# Designing a nanobody against a sunflower heavy metal-associated domain

The target is a Helianthus annuus protein of the heavy metal-associated domain superfamily.

Target sequence: MLQKKIVINIQTNCEKCRTEAMKAAAKALGVNSVEVQGEDKKRMVVIGEGVDAAALTKLVRKKIKNASLEMVQQL

Starting nanobody, numbered sequentially along the chain: QVQLQESGGGLVQAGGSLRLSCAASGHTSSIELMGWFRQAPGKEREFVGAIDSGDGSTSYADSVKDRFTISRDNAKNTVYLEMNNLKPEDTAVYYCAAVVAPGVSSSSERLQLYWGQGTQVTVSS

Here is the predicted structure of the unmutated complex.
Amino acid sequence: MLQKKIVINIQTNCEKCRTEAMKAAAKALGVNSVEVQGEDKKRMVVIGEGVDAAALTKLVRKKIKNASLEMVQQL
Amino acid sequence: QVQLQESGGGLVQAGGSLRLSCAASGHTSSIELMGWFRQAPGKEREFVGAIDSGDGSTSYADSVKDRFTISRDNAKNTVYLEMNNLKPEDTAVYYCAAVVAPGVSSSSERLQLYWGQGTQVTVSS
């Protein structure tokens, strides 16, 4: 089964908000891992199978209002 | 690094109750969240409920809210799923899951999911 890579931009300096968004993303259907990348920690990278990128972005937006979908890539 | 063992599945009549257990072993101090997913035949795996390791808060899927309860025993690294008023549509393989922070810091933060083997719950009418 092929995995997807989903990148969501998260513009926040709130470390707790970022952690809560990562936990929320981990609850989405099909997610295998969640990682925040970069020195500024503004990119959330989600790897999974059958993940609905729009639904995932909505879950993240509940914790970080300005979250936006940057990329979806079949791996 | 984290191993999960479920128990408590079985056959039960509609309206009945079951309690599932999930024991975690290994690097359990890194667990951020523990919970349950389920997968019915021919359907995708769906979230059931979870408990936060930090503050103990719980969350549930709407379909099981008010019927299922998650609790934990931190001393034993064990999470329970108490299922009441079971319905035939609750029939599924139930998977324990743990969301683990591996301790990598610096310029990235990561959460990894670990899964148990699953335990069958069958609700007959």

Every structure and every shift in binding here comes from prediction, not experiment.

## Round 1: Glu109Tyr

In the binder's CDR3 loop, Glu109 pairs backbones with target Val36, touches Met22 and forms a salt bridge with Lys41, but sits near the like-charged Glu15. Would tyrosine do better?

The prediction is essentially level, so the starting design remains the parent sequence. Tyrosine keeps the Val36 and Met22 contacts; removing the repulsion may offset losing the salt bridge.

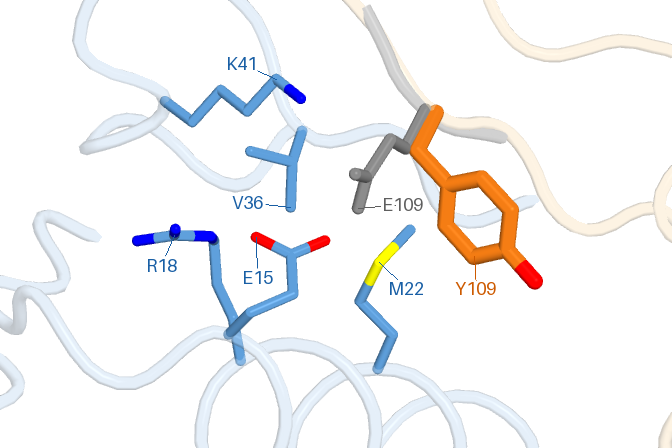
Glu109Tyr, with the old side chain gray, the new one orange, and target residues including Glu15, Met22 and Lys41 blue. Only one of the repeated predictions is pictured each time, with dashes for its possible hydrogen bonds; the text follows the consensus of the predictions, so the two can differ.

## Round 2: Ser108Arg, Leu111Val, Leu113Gln

Along CDR3, Ser108 touches target Glu35, Leu111 rests against the target helix at Met22 and Lys23, and Leu113 meets target Asn32. What if they become arginine, valine and glutamine?

The result is a predicted loss, with no reliable placement of the binder. Shrinking one leucine and making the other polar may weaken the packing.

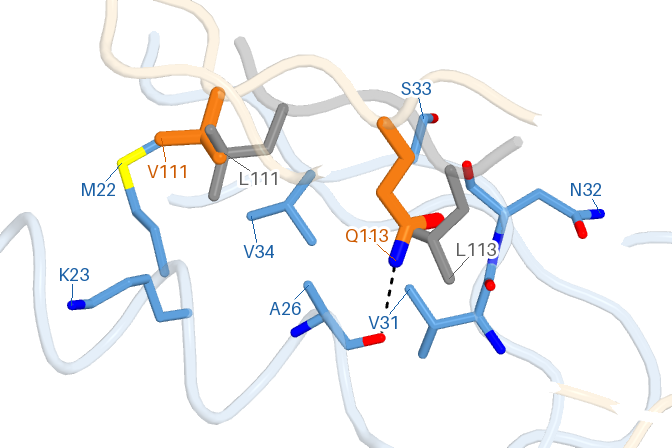
Leu111Val and Leu113Gln near target Met22, Lys23 and Asn32.

## Round 3: Ser29Phe, Glu109Tyr, Leu111Trp, Leu113His

Ser29 in CDR1 makes no lasting target contact, while Glu109, Leu111 and Leu113 pair backbones with target Val36, Val34 and Asn32. How do aromatic rings fare at these positions?

The variant comes out ahead in the prediction and becomes the parent sequence. The backbone pairing survives. Trp111 adds target Thr19 to Met22 and Lys23, while His113 nestles against target Ala26, Val31 and Asn32, hydrogen bonding to the backbones of Ala26 and Asn32. Phe29 makes no steady contact, and the salt bridges from binder Glu32 and Glu109 disappear. Fuller packing at 111 and 113 plausibly explains the gain, though neither change is tested alone.

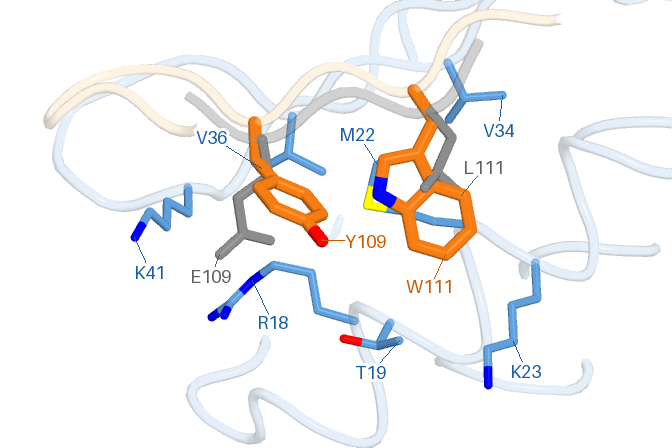
Glu109Tyr and Leu111Trp beside target Thr19, Met22, Lys23 and Val36.

## Round 4: Leu33Trp

Leu33 in CDR1 leans on target Lys23. Does a larger hydrophobic side chain suit this spot?

Tryptophan brings a large predicted loss. The complex can no longer be modelled with confidence, perhaps because the ring is too bulky to fit against the helix.

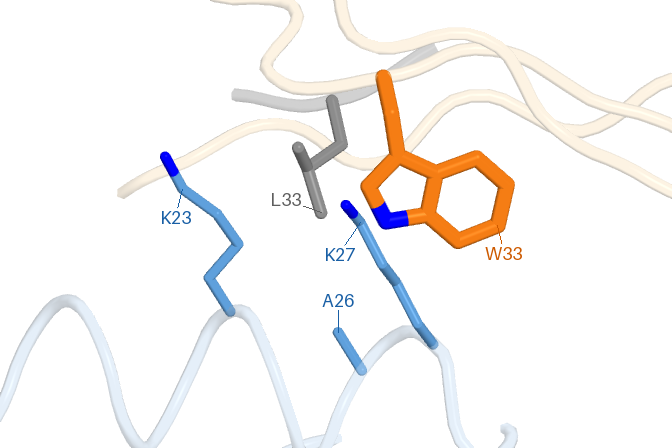
Leu33Trp beside target Lys23, Ala26 and Lys27.

## Round 5: Ser107Phe

Ser107 in CDR3 shares a backbone hydrogen bond with target Gly38. What does phenylalanine do here?

Predicted binding hardly moves, and serine stays. Phe107 keeps the bond and touches target Glu39, but a ring against an acidic side chain probably offers little.

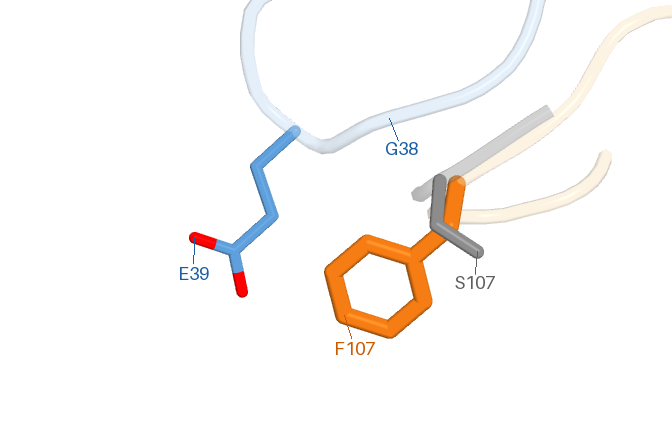
Ser107Phe with target Gly38 and Glu39.

## Round 6: Tyr109Asp

Binder Tyr109 touches target Met22 and pairs with Val36. Can aspartate take its place?

It comes out far behind in the prediction, without a dependable binding geometry. Charge alone is an unlikely cause, since glutamate matches tyrosine in round 1. Aspartate's shorter reach and poorer fit to strand conformations may matter more.

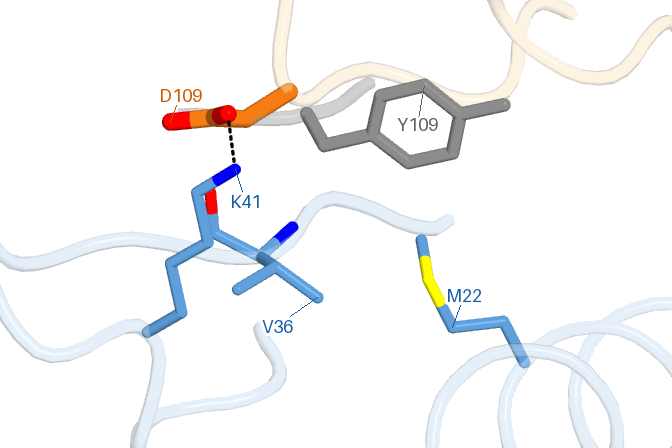
Tyr109Asp near target Met22, Val36 and Lys41.

## Round 7: Gly103Asn

Gly103 in CDR3 has no regular contact with the target. Does giving it a side chain matter?

The prediction is about even, so glycine is retained. Asn103 also finds no steady partner. Elsewhere, binder Tyr109 picks up target Lys41, while binder Ser108 stops packing against target Glu35.

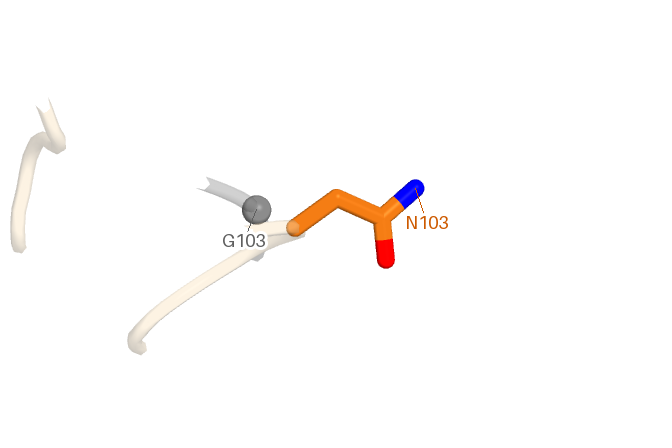
Gly103Asn, with no target residue near enough to draw.

## Round 8: Ser59Arg, Ser108Gly, Tyr109Met

Ser59 in CDR2 hydrogen bonds to target Lys27. Binder Ser108 engages target Glu35 and Gln37, and Tyr109 lies against target Met22. What follows from replacing all three?

A predicted loss follows, and the binder's position becomes uncertain. Arginine may repel Lys27, and glycine may loosen the paired strand, but their effects cannot be separated.

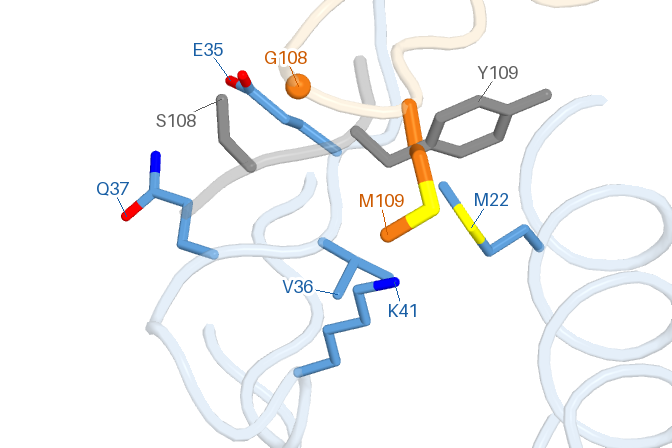
Tyr109Met and Ser108Gly near target Met22, Glu35 and Gln37.

## Round 9: Leu33Asp

Binder Leu33 touches the positively charged target Lys23. Would an acid make a better neighbor?

The predicted loss is large, and no trustworthy arrangement emerges. Together with round 4, this suggests that the site prefers a medium-sized nonpolar group against lysine's hydrocarbon stem.

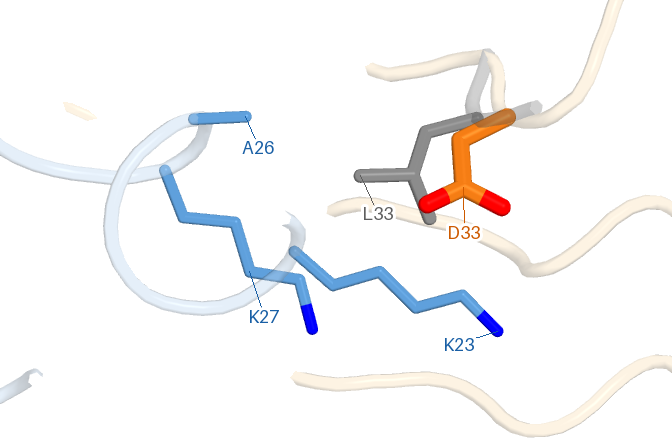
Leu33Asp, overlaid on the parent's pose, with target Lys23, Ala26 and Lys27.

## Round 10: Ser108Ile, Trp111Ser, Gln112Met, His113Tyr

Binder Ser108 hydrogen bonds to target Glu35, Gln112 and His113 bond to the target backbone at Asn32, and Trp111 covers the helix. How does this rewritten stretch perform?

It falls far behind in the prediction, leaving its contacts unresolved. Losing tryptophan's broad surface along with several side-chain hydrogen bonds is a plausible cause.

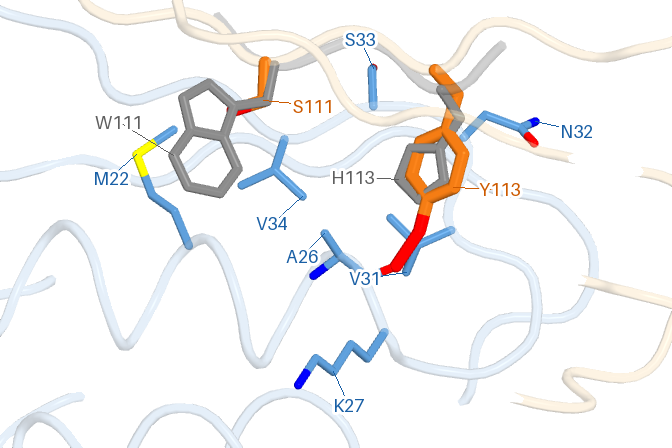
His113Tyr and Trp111Ser with target Met22, Ala26 and Asn32.

## Round 11: Tyr109Glu, Trp111Phe, His113Ile

Binder Tyr109 and Trp111 both touch target Met22, and His113 bonds to target Ala26 and Asn32. Can glutamate, a smaller ring and isoleucine stand in?

Together they give a predicted loss and no clear docking position. Phenylalanine may cover less helix, and isoleucine's side chain cannot form histidine's hydrogen bonds.

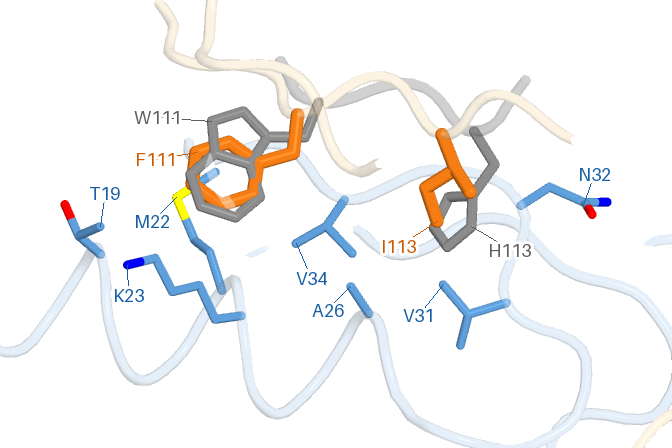
Trp111Phe and His113Ile near target Thr19, Met22, Ala26 and Asn32.

## Round 12: Ser59Ala, Ser107Asn, Ser108Gly

These binder serines hydrogen bond to target Lys27, Gly38 and Glu35 respectively, Ser107 through its backbone. What happens when they are exchanged?

The design comes out behind in the prediction. Its interface is uncertain, but removing the hydroxyls at 59 and 108 could cost useful polar contacts.

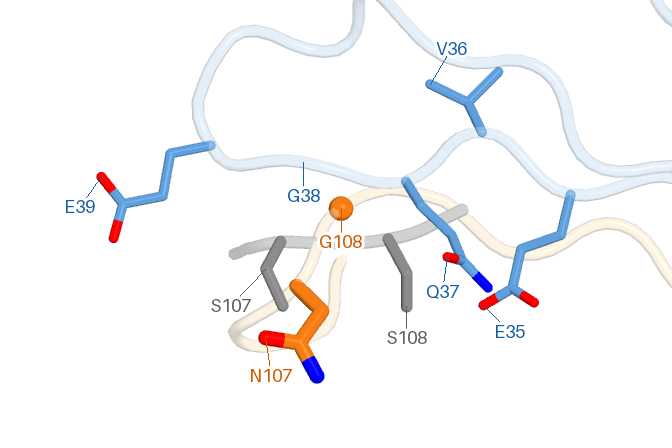
Ser107Asn and Ser108Gly along target Glu35 to Glu39.

## Round 13: Glu32Lys, Pro102Ile, Ser107Phe

Neither Glu32 in CDR1 nor Pro102 in CDR3 steadily touches the target, while binder Ser107 bonds to target Gly38. What does this combination do?

It yields a large predicted gain and becomes the parent sequence. Phe107 keeps its backbone bond and touches target Glu39. The backbone of binder Ser106 now bonds to target Lys41, and Tyr109 meets that lysine and hydrogen bonds to target Glu15.

Lys32 and Ile102 make no lasting contacts, and Ser107Phe alone is neutral in round 5, so the contacts do not fully explain the gain. Altered loop shape or overall charge may contribute.

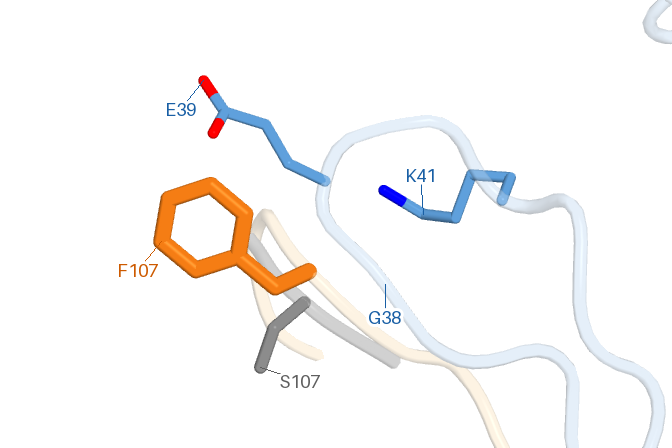
Ser107Phe beside target Gly38, Glu39 and Lys41.

## Round 14: Asp52Tyr, Trp111Leu, Gln112Asn, His113Ile

Asp52 in CDR2 forms a salt bridge with target Lys23, which Trp111 also touches. Binder Gln112 and His113 hold target Asn32. How does the new parent respond to replacing them?

The prediction shows a large loss, with no settled binding mode. Giving up the salt bridge, the broad ring and histidine's hydrogen bonds could each contribute.

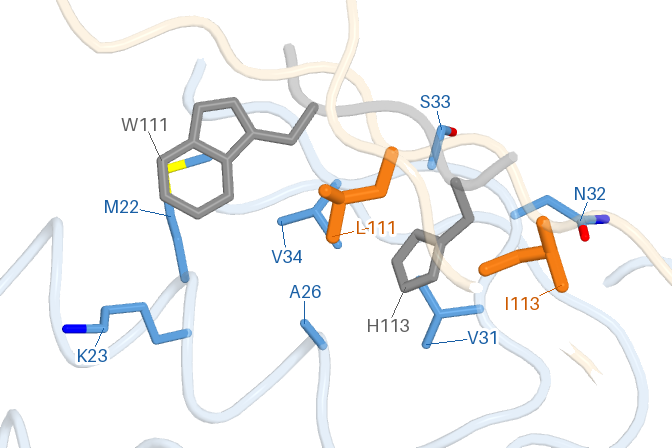
Trp111Leu and His113Ile near target Met22, Lys23 and Asn32.

## Round 15: Phe107Ser, Tyr109Glu, Trp111Phe, Gln112Tyr

These CDR3 residues bond to the target backbone at Gly38, Val36, Val34 and Asn32 respectively. Do different side chains serve them better?

This variant lands far behind in the prediction and cannot be placed reliably. Reduced helix coverage at 111 or loss of glutamine's bond at 112 may be responsible.

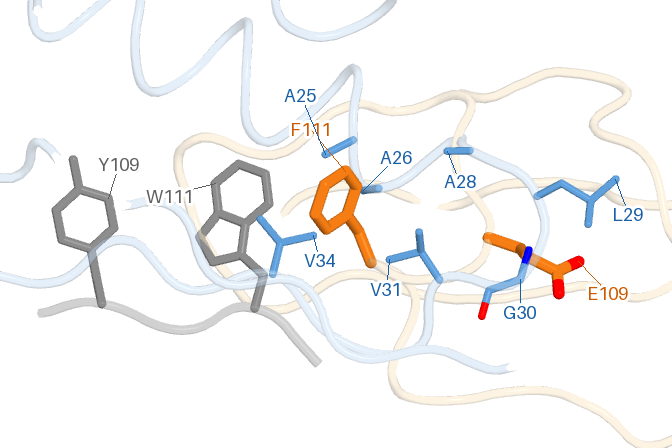
Trp111Phe and Tyr109Glu, overlaid on the parent's pose, with target residues including Ala26, Val31 and Val34.

## Round 16: Tyr109Glu

Binder Tyr109 now hydrogen bonds to target Glu15 and lies against Met22, Val36 and Lys41. What does restoring glutamate alone do?

It produces a predicted gain and is kept. Glu109 retains only the backbone bond to Val36, and the bond to target Lys41 shifts from binder Ser106 to Ser105. These contacts do not explain the improvement. Since the two residues roughly tie in round 1, the preference probably depends on the surrounding sequence.

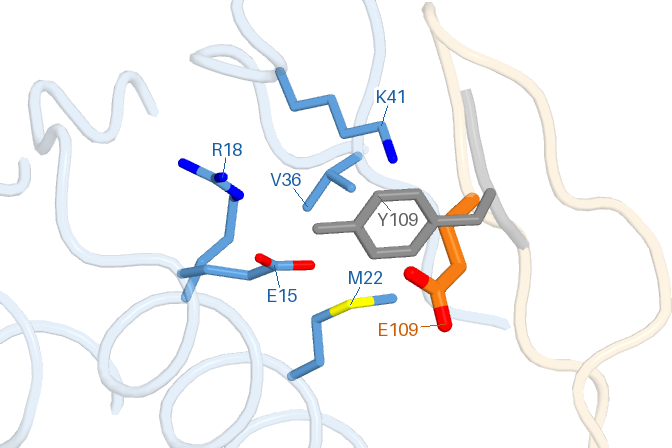
Tyr109Glu with target Glu15, Met22, Val36 and Lys41.

## The resulting design and what the target favors

The round 16 design is the best overall, far ahead of the start in the prediction. It carries Ser29Phe, Glu32Lys, Pro102Ile, Ser107Phe, Leu111Trp and Leu113His.

Final sequence: QVQLQESGGGLVQAGGSLRLSCAASGHTFSIKLMGWFRQAPGKEREFVGAIDSGDGSTSYADSVKDRFTISRDNAKNTVYLEMNNLKPEDTAVYYCAAVVAIGVSSFSERWQHYWGQGTQVTVSS

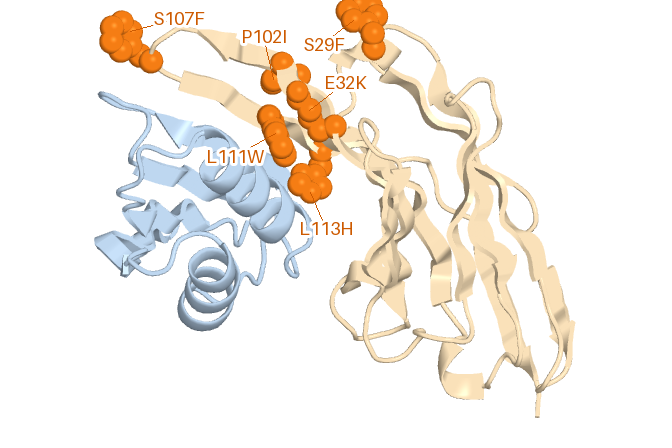
The final complex, with the target pale blue, the binder pale orange and side chains that differ from the start as orange spheres.

The predictions favor a CDR3 whose backbone, at 107, 109, 111 and 113, pairs with the target from Gly38 to Asn32. They favor a broad aromatic at 111 against the helix and hydrogen-bonding side chains at 112 and 113, although this evidence comes from combined changes. Position 109 accepts tyrosine or glutamate, with glutamate ahead in the final setting. Lys32, Ile102 and Phe107 are supported only as a group.

Around target Lys23 and Lys27, the favored designs keep a medium-sized hydrophobic residue at binder position 33, an acid at 52 and a small hydroxyl at 59. The predictions argue against tryptophan or aspartate at 33, aspartate at 109, and combinations that shrink Trp111 or strip the hydroxyls from Ser59 and Ser108.